The target is the helix-turn-helix type 11 domain-containing protein from Denitrovibrio acetiphilus.

Target sequence: MEKAERNIIVNEYYEPSKPDFMDKKRLAEELCVSTQTIDNFVKSMKFKEEVHYIREKRILRFYYPQIRKDFAPKLASL

Starting minibinder sequence: NHNPRANLRRLRRYLRGIARRAVRRLQRRARREGLSPEEIRQGAQLRVRIVGALMEDTFQVSLSADQLLAIVEQKVDEALVALQ

Folding the sequences together gives this model.
């Protein structure tokens, strides 16, 4: 009960100004992984084009809200 | 080496690193953004959850939601203690 309320509040508070679209370097910083790890997620199709990122010319722009939704599922009673 | 116990141990060790980095970065942000200790905990837990889900296939481990939650909470709590 208390943890579920705090989790909801933290999500609204903690990330209100975070940009929705991130380049590879910013996403790596956000997830605390290397840019090589982000490249591996793209290569292995864990991140899917037109779902988790779009390609503009030679630049990938990652859509963080969808990544969060797909890979951080709600916990029971959250 | 592809046995499930070794793979889970490797995933747990990897997620400990993620938790430590996430907590450290959020503590630095706390001075600018006014984050409480609980907000730091939950922000780190979110990041470890995302990375943990993304790395299941890489470590050849399939985790239930409860198993993932237990790992995430433990490693974030350990990181908070170690850095405070």
């Amino acid at each position: 009960m208390e943890k579920a309320e705090r989790n909801i509040i933290v999500n609204e508070y903690y990330e209100p100004s975070k940009p929705d679209f991130m380049d590879k370097k910013r996403l790596a910083e956000e997830l605390c992984v290397s840019t090589q790890t982000i490249d591996n997620f793209v290569k292995s199709m864990k991140f899917k084009e037109e779902v988790h990122y779009i390609r503009e010319k030679r630049i990938l722009r990652f859509y963080y809200p969808q990544i969060r939704k797909d890979f951080a599922p709600k916990l029971a009673s959250l | 080496n592809h046995n499930p116990r070794a793979n889970l141990r490797r995933l747990r060790r990897y997620l400990r690193g993620i938790a430590r980095r996430a907590v450290r970065r959020l503590q630095r942000r706390a001075r600018r953004e006014g984050l409480s200790p609980e907000e730091i905990r939950q922000g780190a837990q979110l990041r470890v959850r995302i990375v943990g889900a993304l790395m299941e296939d890489t470590f050849q481990v399939s985790l239930s939601a409860d198993q993932l939650l237990a790992i995430v909470e433990q490693k974030v709590d350990e990181a908070l203690v170690a850095l405070q």

Every structure and outcome here reflects how a prediction model sees the interface, and none is a laboratory measurement.

## Design 1: Glu73Ala

What happens when Glu73Ala removes a negative charge from the binder's third helix?

Result: The design ranks about the same. Neither side chain keeps a contact with the target, which probably explains the tolerance. The starting design remains the current lead.

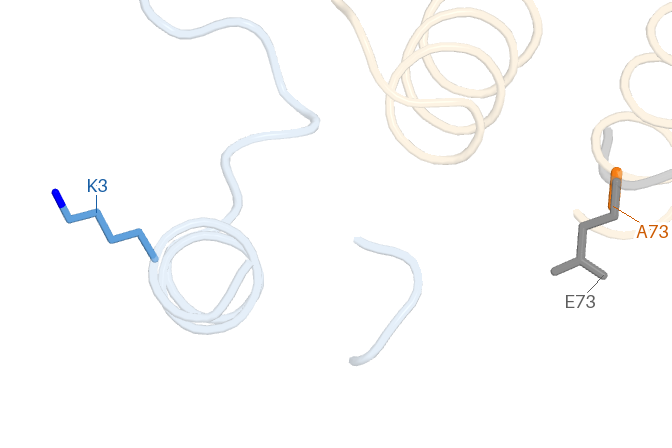
Glu73Ala, with the old side chain in gray, the new one in orange and target Lys3 in blue. Here and below, any dashes link polar atoms that lie close in one sampled model; only those that persist from model to model count as bonds in the text.

## Design 2: Ile50Asn

Ile50Asn puts a polar side chain of similar size in the binder's second helix. How does it fare?

Result: It ranks far worse, and the binder can no longer be placed reliably. Ile50 nestles among target Leu31, Tyr64, Arg68, Phe71 and Ala72. An amide in this largely nonpolar pocket would likely shed water without finding good hydrogen bonds in return.

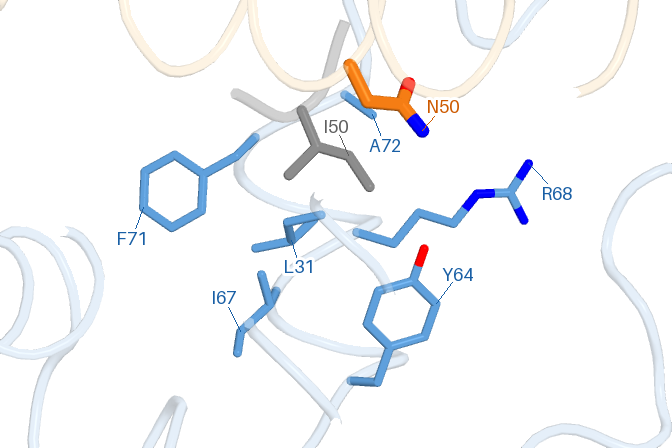
Ile50Asn among target Leu31, Tyr64, Ile67, Arg68, Phe71 and Ala72.

## Design 3: Gln74Glu

Does it matter if Gln74Glu adds a negative charge to the binder's third helix?

Result: The design ranks far better and becomes the current lead. Neither residue holds a target contact, but the binder shifts: its Leu46 meets target Leu75, and its Asp66 forms a salt bridge with target Lys74. The charge may act at a distance, though no direct contact explains the gain.

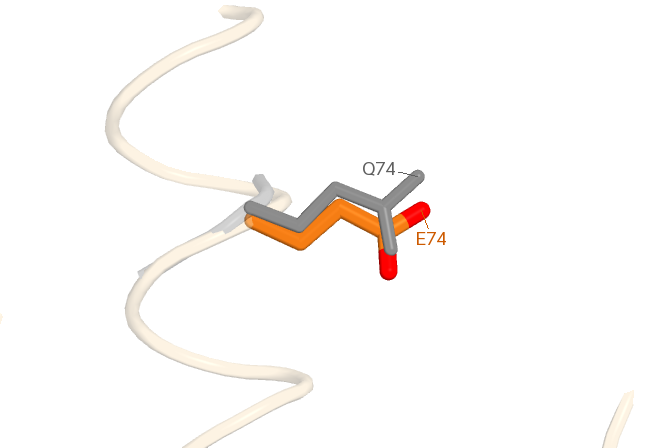
Gln74Glu, with the old binder laid onto the new pose and no target residue near enough to draw.

## Design 4: Ala53Ser

Ala53Ser adds one hydroxyl group to the binder's second helix. What follows?

Result: Binding is predicted to be much weaker. Like alanine, serine rests against target Phe71, and it adds a hydrogen bond to that residue's backbone. However, the binder moves toward target Pro73, its Leu46 and Arg49 leave target Leu75, and its Asp66 loses the bridge to target Lys74. The new bond apparently cannot repay this rearrangement.

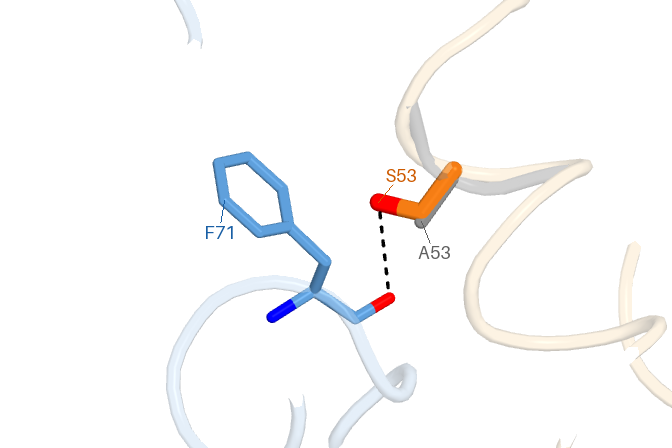
Ala53Ser beside target Phe71, with the old binder laid onto the new pose.

## Design 5: Arg47Leu

What does Arg47Leu do by exchanging a charge for a hydrophobic group in the binder's second helix?

Result: The mutation is predicted to be very harmful. Arg47 forms a salt bridge with target Glu30 and a hydrogen bond to its backbone. Leucine's side chain can make neither, and the binder's placement becomes uncertain. This design alone cannot separate the cost of losing arginine from that of introducing leucine.

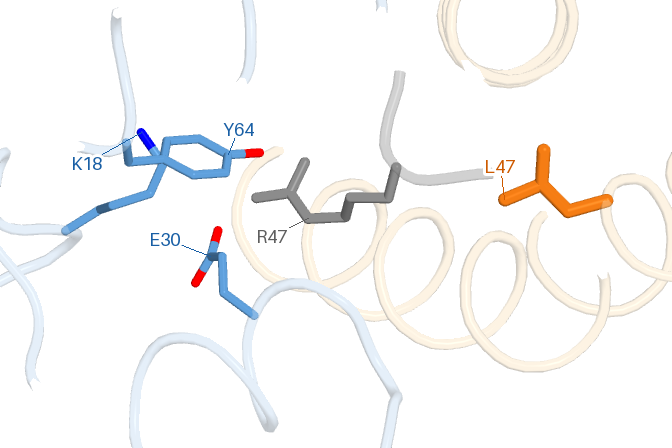
Arg47Leu laid onto the earlier pose, with target Lys18, Glu30 and Tyr64.

## Design 6: Arg21Glu

How does the binder respond when Arg21Glu reverses a charge in its first helix?

Result: It ranks far worse. Glutamate still lies against target Cys32 but loses arginine's hydrogen bond to that backbone, as expected of a side chain that cannot donate one. Repulsion from nearby target Glu29 and Glu30 may add to the cost.

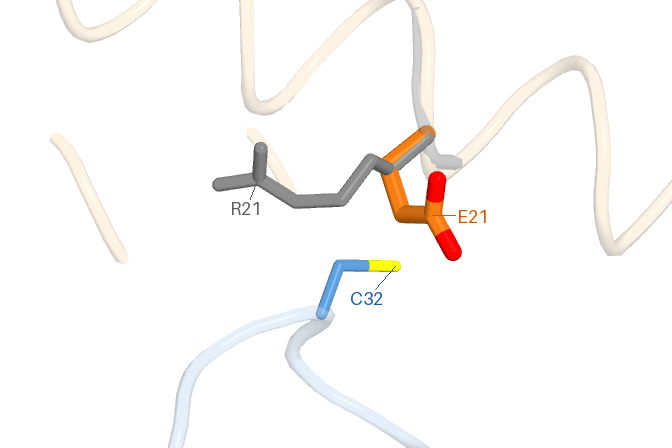
Arg21Glu beside target Cys32, with the old binder laid onto the new pose.

## Design 7: Tyr14Glu

Tyr14Glu replaces an aromatic ring with an acid in the binder's first helix. Where does this design rank?

Result: It ranks worse than the current lead. The tyrosine only grazes target Val33 and Thr37, and glutamate holds no contact. Binder Ile18 also slides from target Cys32 to Val33, and binder Asp66 loses its salt bridge, so the ring may help position its helix.

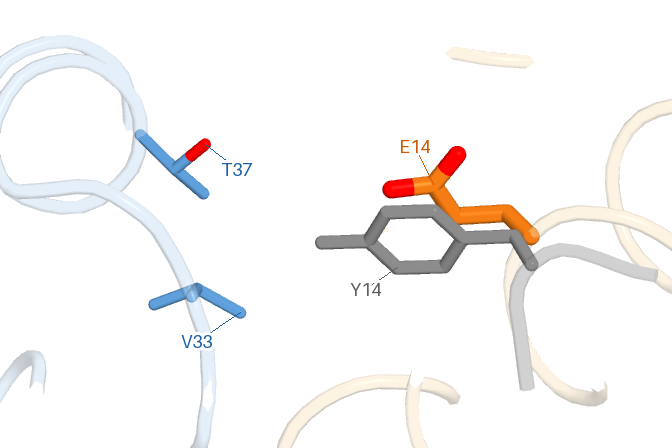
Binder Tyr14Glu near target Val33 and Thr37.

## Design 8: Ile18Val

What is the effect of Ile18Val, which trims one carbon from a side chain in the binder's first helix?

Result: The design is predicted to bind more weakly. Isoleucine sits against target Cys32, whereas valine only brushes Leu31, Cys32 and Val33. Binder Asp57 gains contact with target Lys46, but binder Ile50 loses target Tyr64 and the Asp66 bridge breaks. Valine seems too short to seat this helix as well.

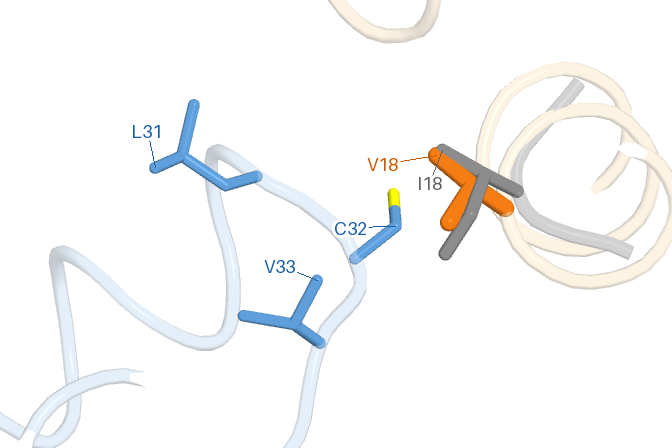
Ile18Val beside target Leu31, Cys32 and Val33.

## Design 9: Arg47Thr

Arg47Thr places a small, branched, polar residue in the binder's second helix. How does it compare?

Result: It ranks better and becomes the current lead, with Gln74Glu retained. Threonine gives up the bonds to target Glu30 and settles against Leu31. Binder Gln42 gains target Tyr14, while binder Arg49 and Ile50 lose target Leu75 and Phe71, respectively. Arginine's salt bridge is thus dispensable here. Given leucine's poor showing, threonine's compact shape or partial polarity may be what suits the site.

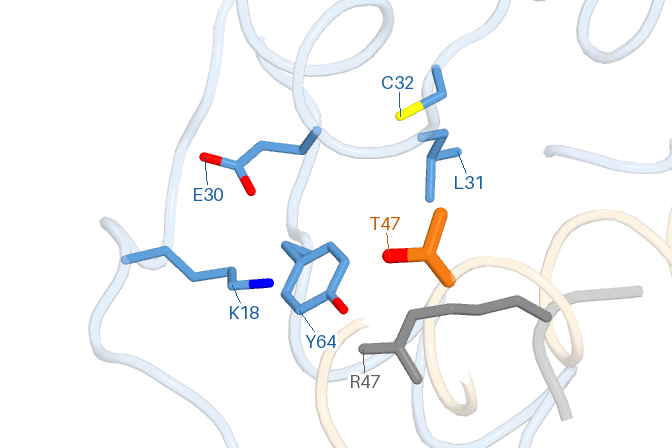
Arg47Thr with target Lys18, Glu30, Leu31, Cys32 and Tyr64.

## Design 10: Ser62Thr

Does adding a methyl group to a binder loop, through Ser62Thr, change the ranking?

Result: The ranking is essentially unchanged, and the current lead stays. Neither residue engages the target steadily. Binder Gln42 loses its contact with target Tyr14, suggesting that this contact contributes little.

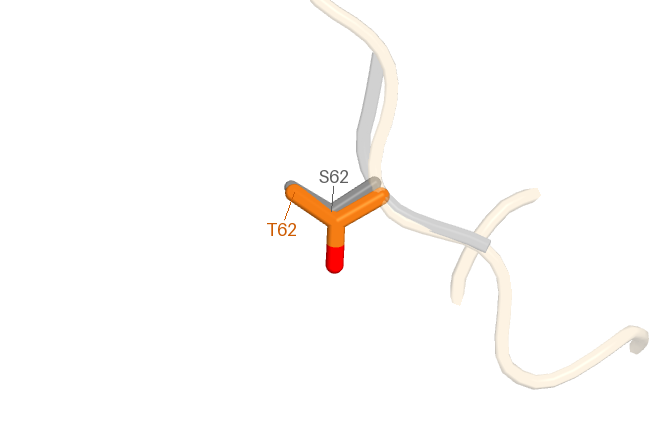
Ser62Thr, with no target residue near enough to draw.

## Design 11: Thr58Asp

What comes of Thr58Asp, which puts an acid late in the binder's second helix?

Result: The mutation is predicted to be harmless but is not kept. Threonine has no lasting target contact, while aspartate forms a salt bridge with target Lys46. That lysine also gains a hydrogen bond to the backbone of binder Leu54, and binder Gln42 again leaves target Tyr14. Competition from water may limit what the new polar contacts are worth.

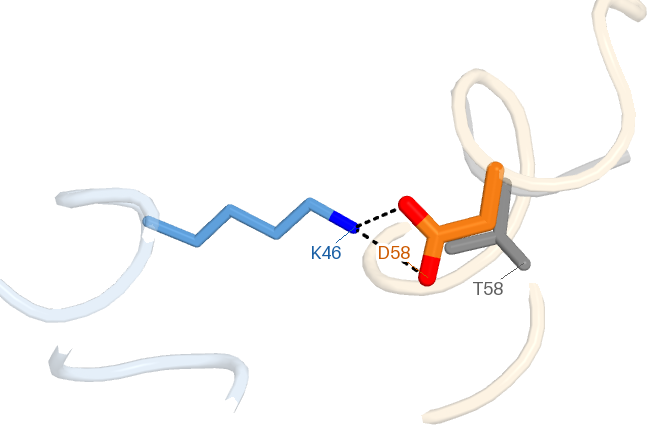
Thr58Asp beside target Lys46.

## Design 12: Leu83Asn

Leu83Asn makes the end of the binder's third helix more polar. What should we expect?

Result: The design ranks level with the current lead, which stays. Neither side chain has a persistent target partner, probably the reason asparagine is tolerated here, unlike at binder position 50.

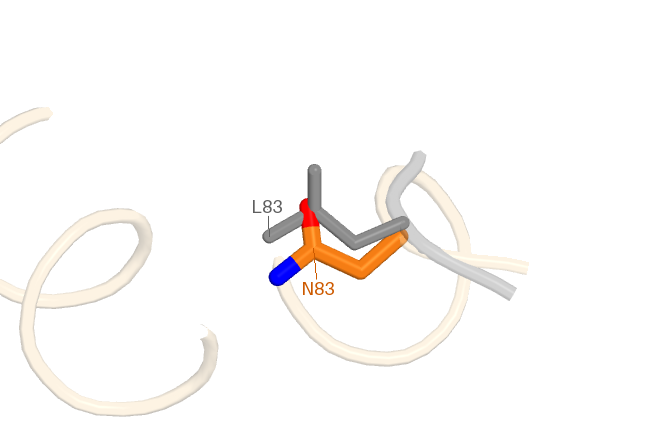
Leu83Asn, with no target residue within drawing range.

## Design 13: Ile18Tyr

How does a large aromatic side chain, introduced by Ile18Tyr, fare in the binder's first helix?

Result: It ranks far worse. Isoleucine fits against target Cys32, but with tyrosine no dependable binding arrangement emerges. The ring may be too bulky. Together with valine's result, this suggests a site with a narrow size preference.

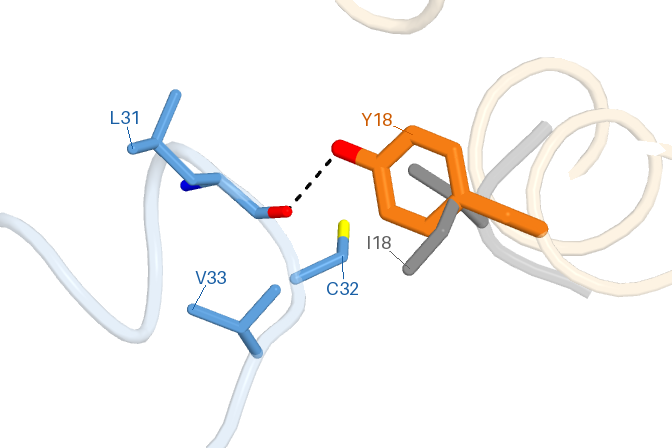
Ile18Tyr with target Leu31, Cys32 and Val33.

## Design 14: Arg49Ile

What happens when Arg49Ile makes the binder's second helix more hydrophobic?

Result: Weaker binding is predicted. Arginine contacts target Ala72, and isoleucine reaches both Ala72 and Leu75. The pose shifts, and binder Ile50 regains target Phe71. These added contacts do not explain the decline, so more packing alone is a poor guide.

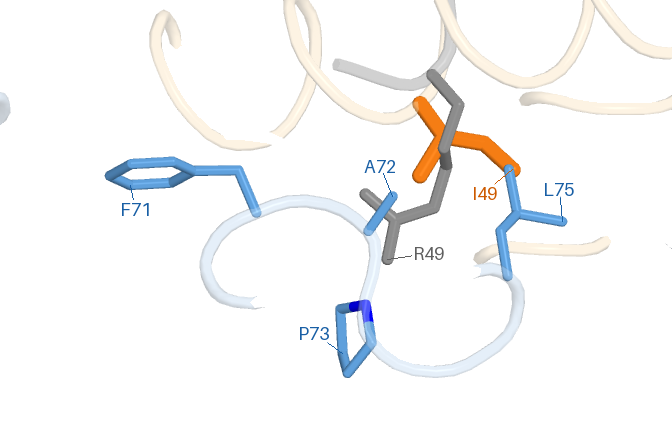
Arg49Ile with target Phe71, Ala72, Pro73 and Leu75.

## Design 15: Arg25Gln

Arg25Gln swaps a charge for a neutral amide in the binder's first helix. Does the ranking move?

Result: It stays about the same, and the mutation is not carried forward. Arginine lies against target Glu30 and forms a salt bridge with it, while glutamine hydrogen-bonds to the backbone of target Glu29. One polar contact may stand in for the other.

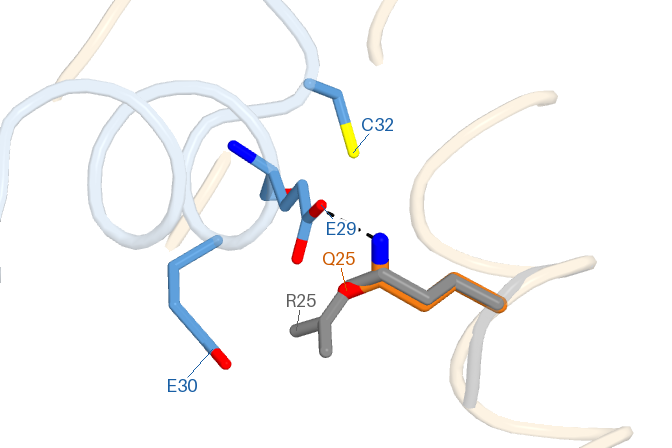
Arg25Gln near target Glu29, Glu30 and Cys32.

## Design 16: Gln42Val

What does Gln42Val bring by placing a short nonpolar residue early in the binder's second helix?

Result: It is predicted to be harmless, leaving the current lead in place. Valine loses glutamine's contact with target Tyr14, and binder Arg29 comes near the similarly charged target Arg26. Neither change appears to cost much.

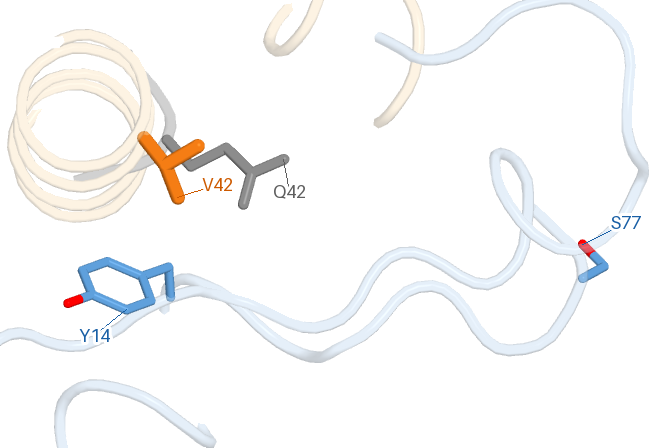
Gln42Val with target Tyr14 and Ser77.

## What the predictions favor

The best design overall is Design 9, Arg47Thr/Gln74Glu, which ranks far better than the start and has a confidently predicted interface.

Final sequence: NHNPRANLRRLRRYLRGIARRAVRRLQRRARREGLSPEEIRQGAQLTVRIVGALMEDTFQVSLSADQLLAIVEEKVDEALVALQ

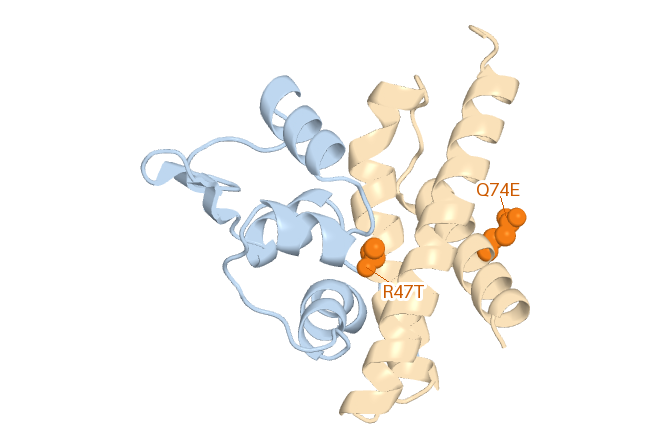
The final complex, with the target in pale blue, the binder in pale orange and the Arg47Thr/Gln74Glu side chains as orange spheres.

The predictions favor a nonpolar face on the binder's second helix. Its Ile50 meets target Leu31, Tyr64 and Arg68, and its Ala53 meets target Phe71. Binder Val51, Leu54 and Met55 extend this face over target Val33, Phe41 and Phe47, though no mutation tests them. At binder position 47, compact threonine against target Leu31 is preferred to arginine and strongly preferred to leucine. At position 49, arginine ranks above isoleucine.

On the binder's first helix, the predictions favor a medium-sized hydrophobic Ile18 and a hydrogen-bond-donating Arg21, both against target Cys32, with tyrosine preferred to glutamate at position 14. On the third helix, Glu74 is strongly favored despite having no steady target contact. Binder positions 25, 42, 58, 62, 73 and 83 tolerate the substitutions tried.

The changes to avoid in the binder, by these predictions, are polar residues at 50 and 53, a smaller or much larger residue at 18, acids at 14 and 21, leucine at 47 and isoleucine at 49.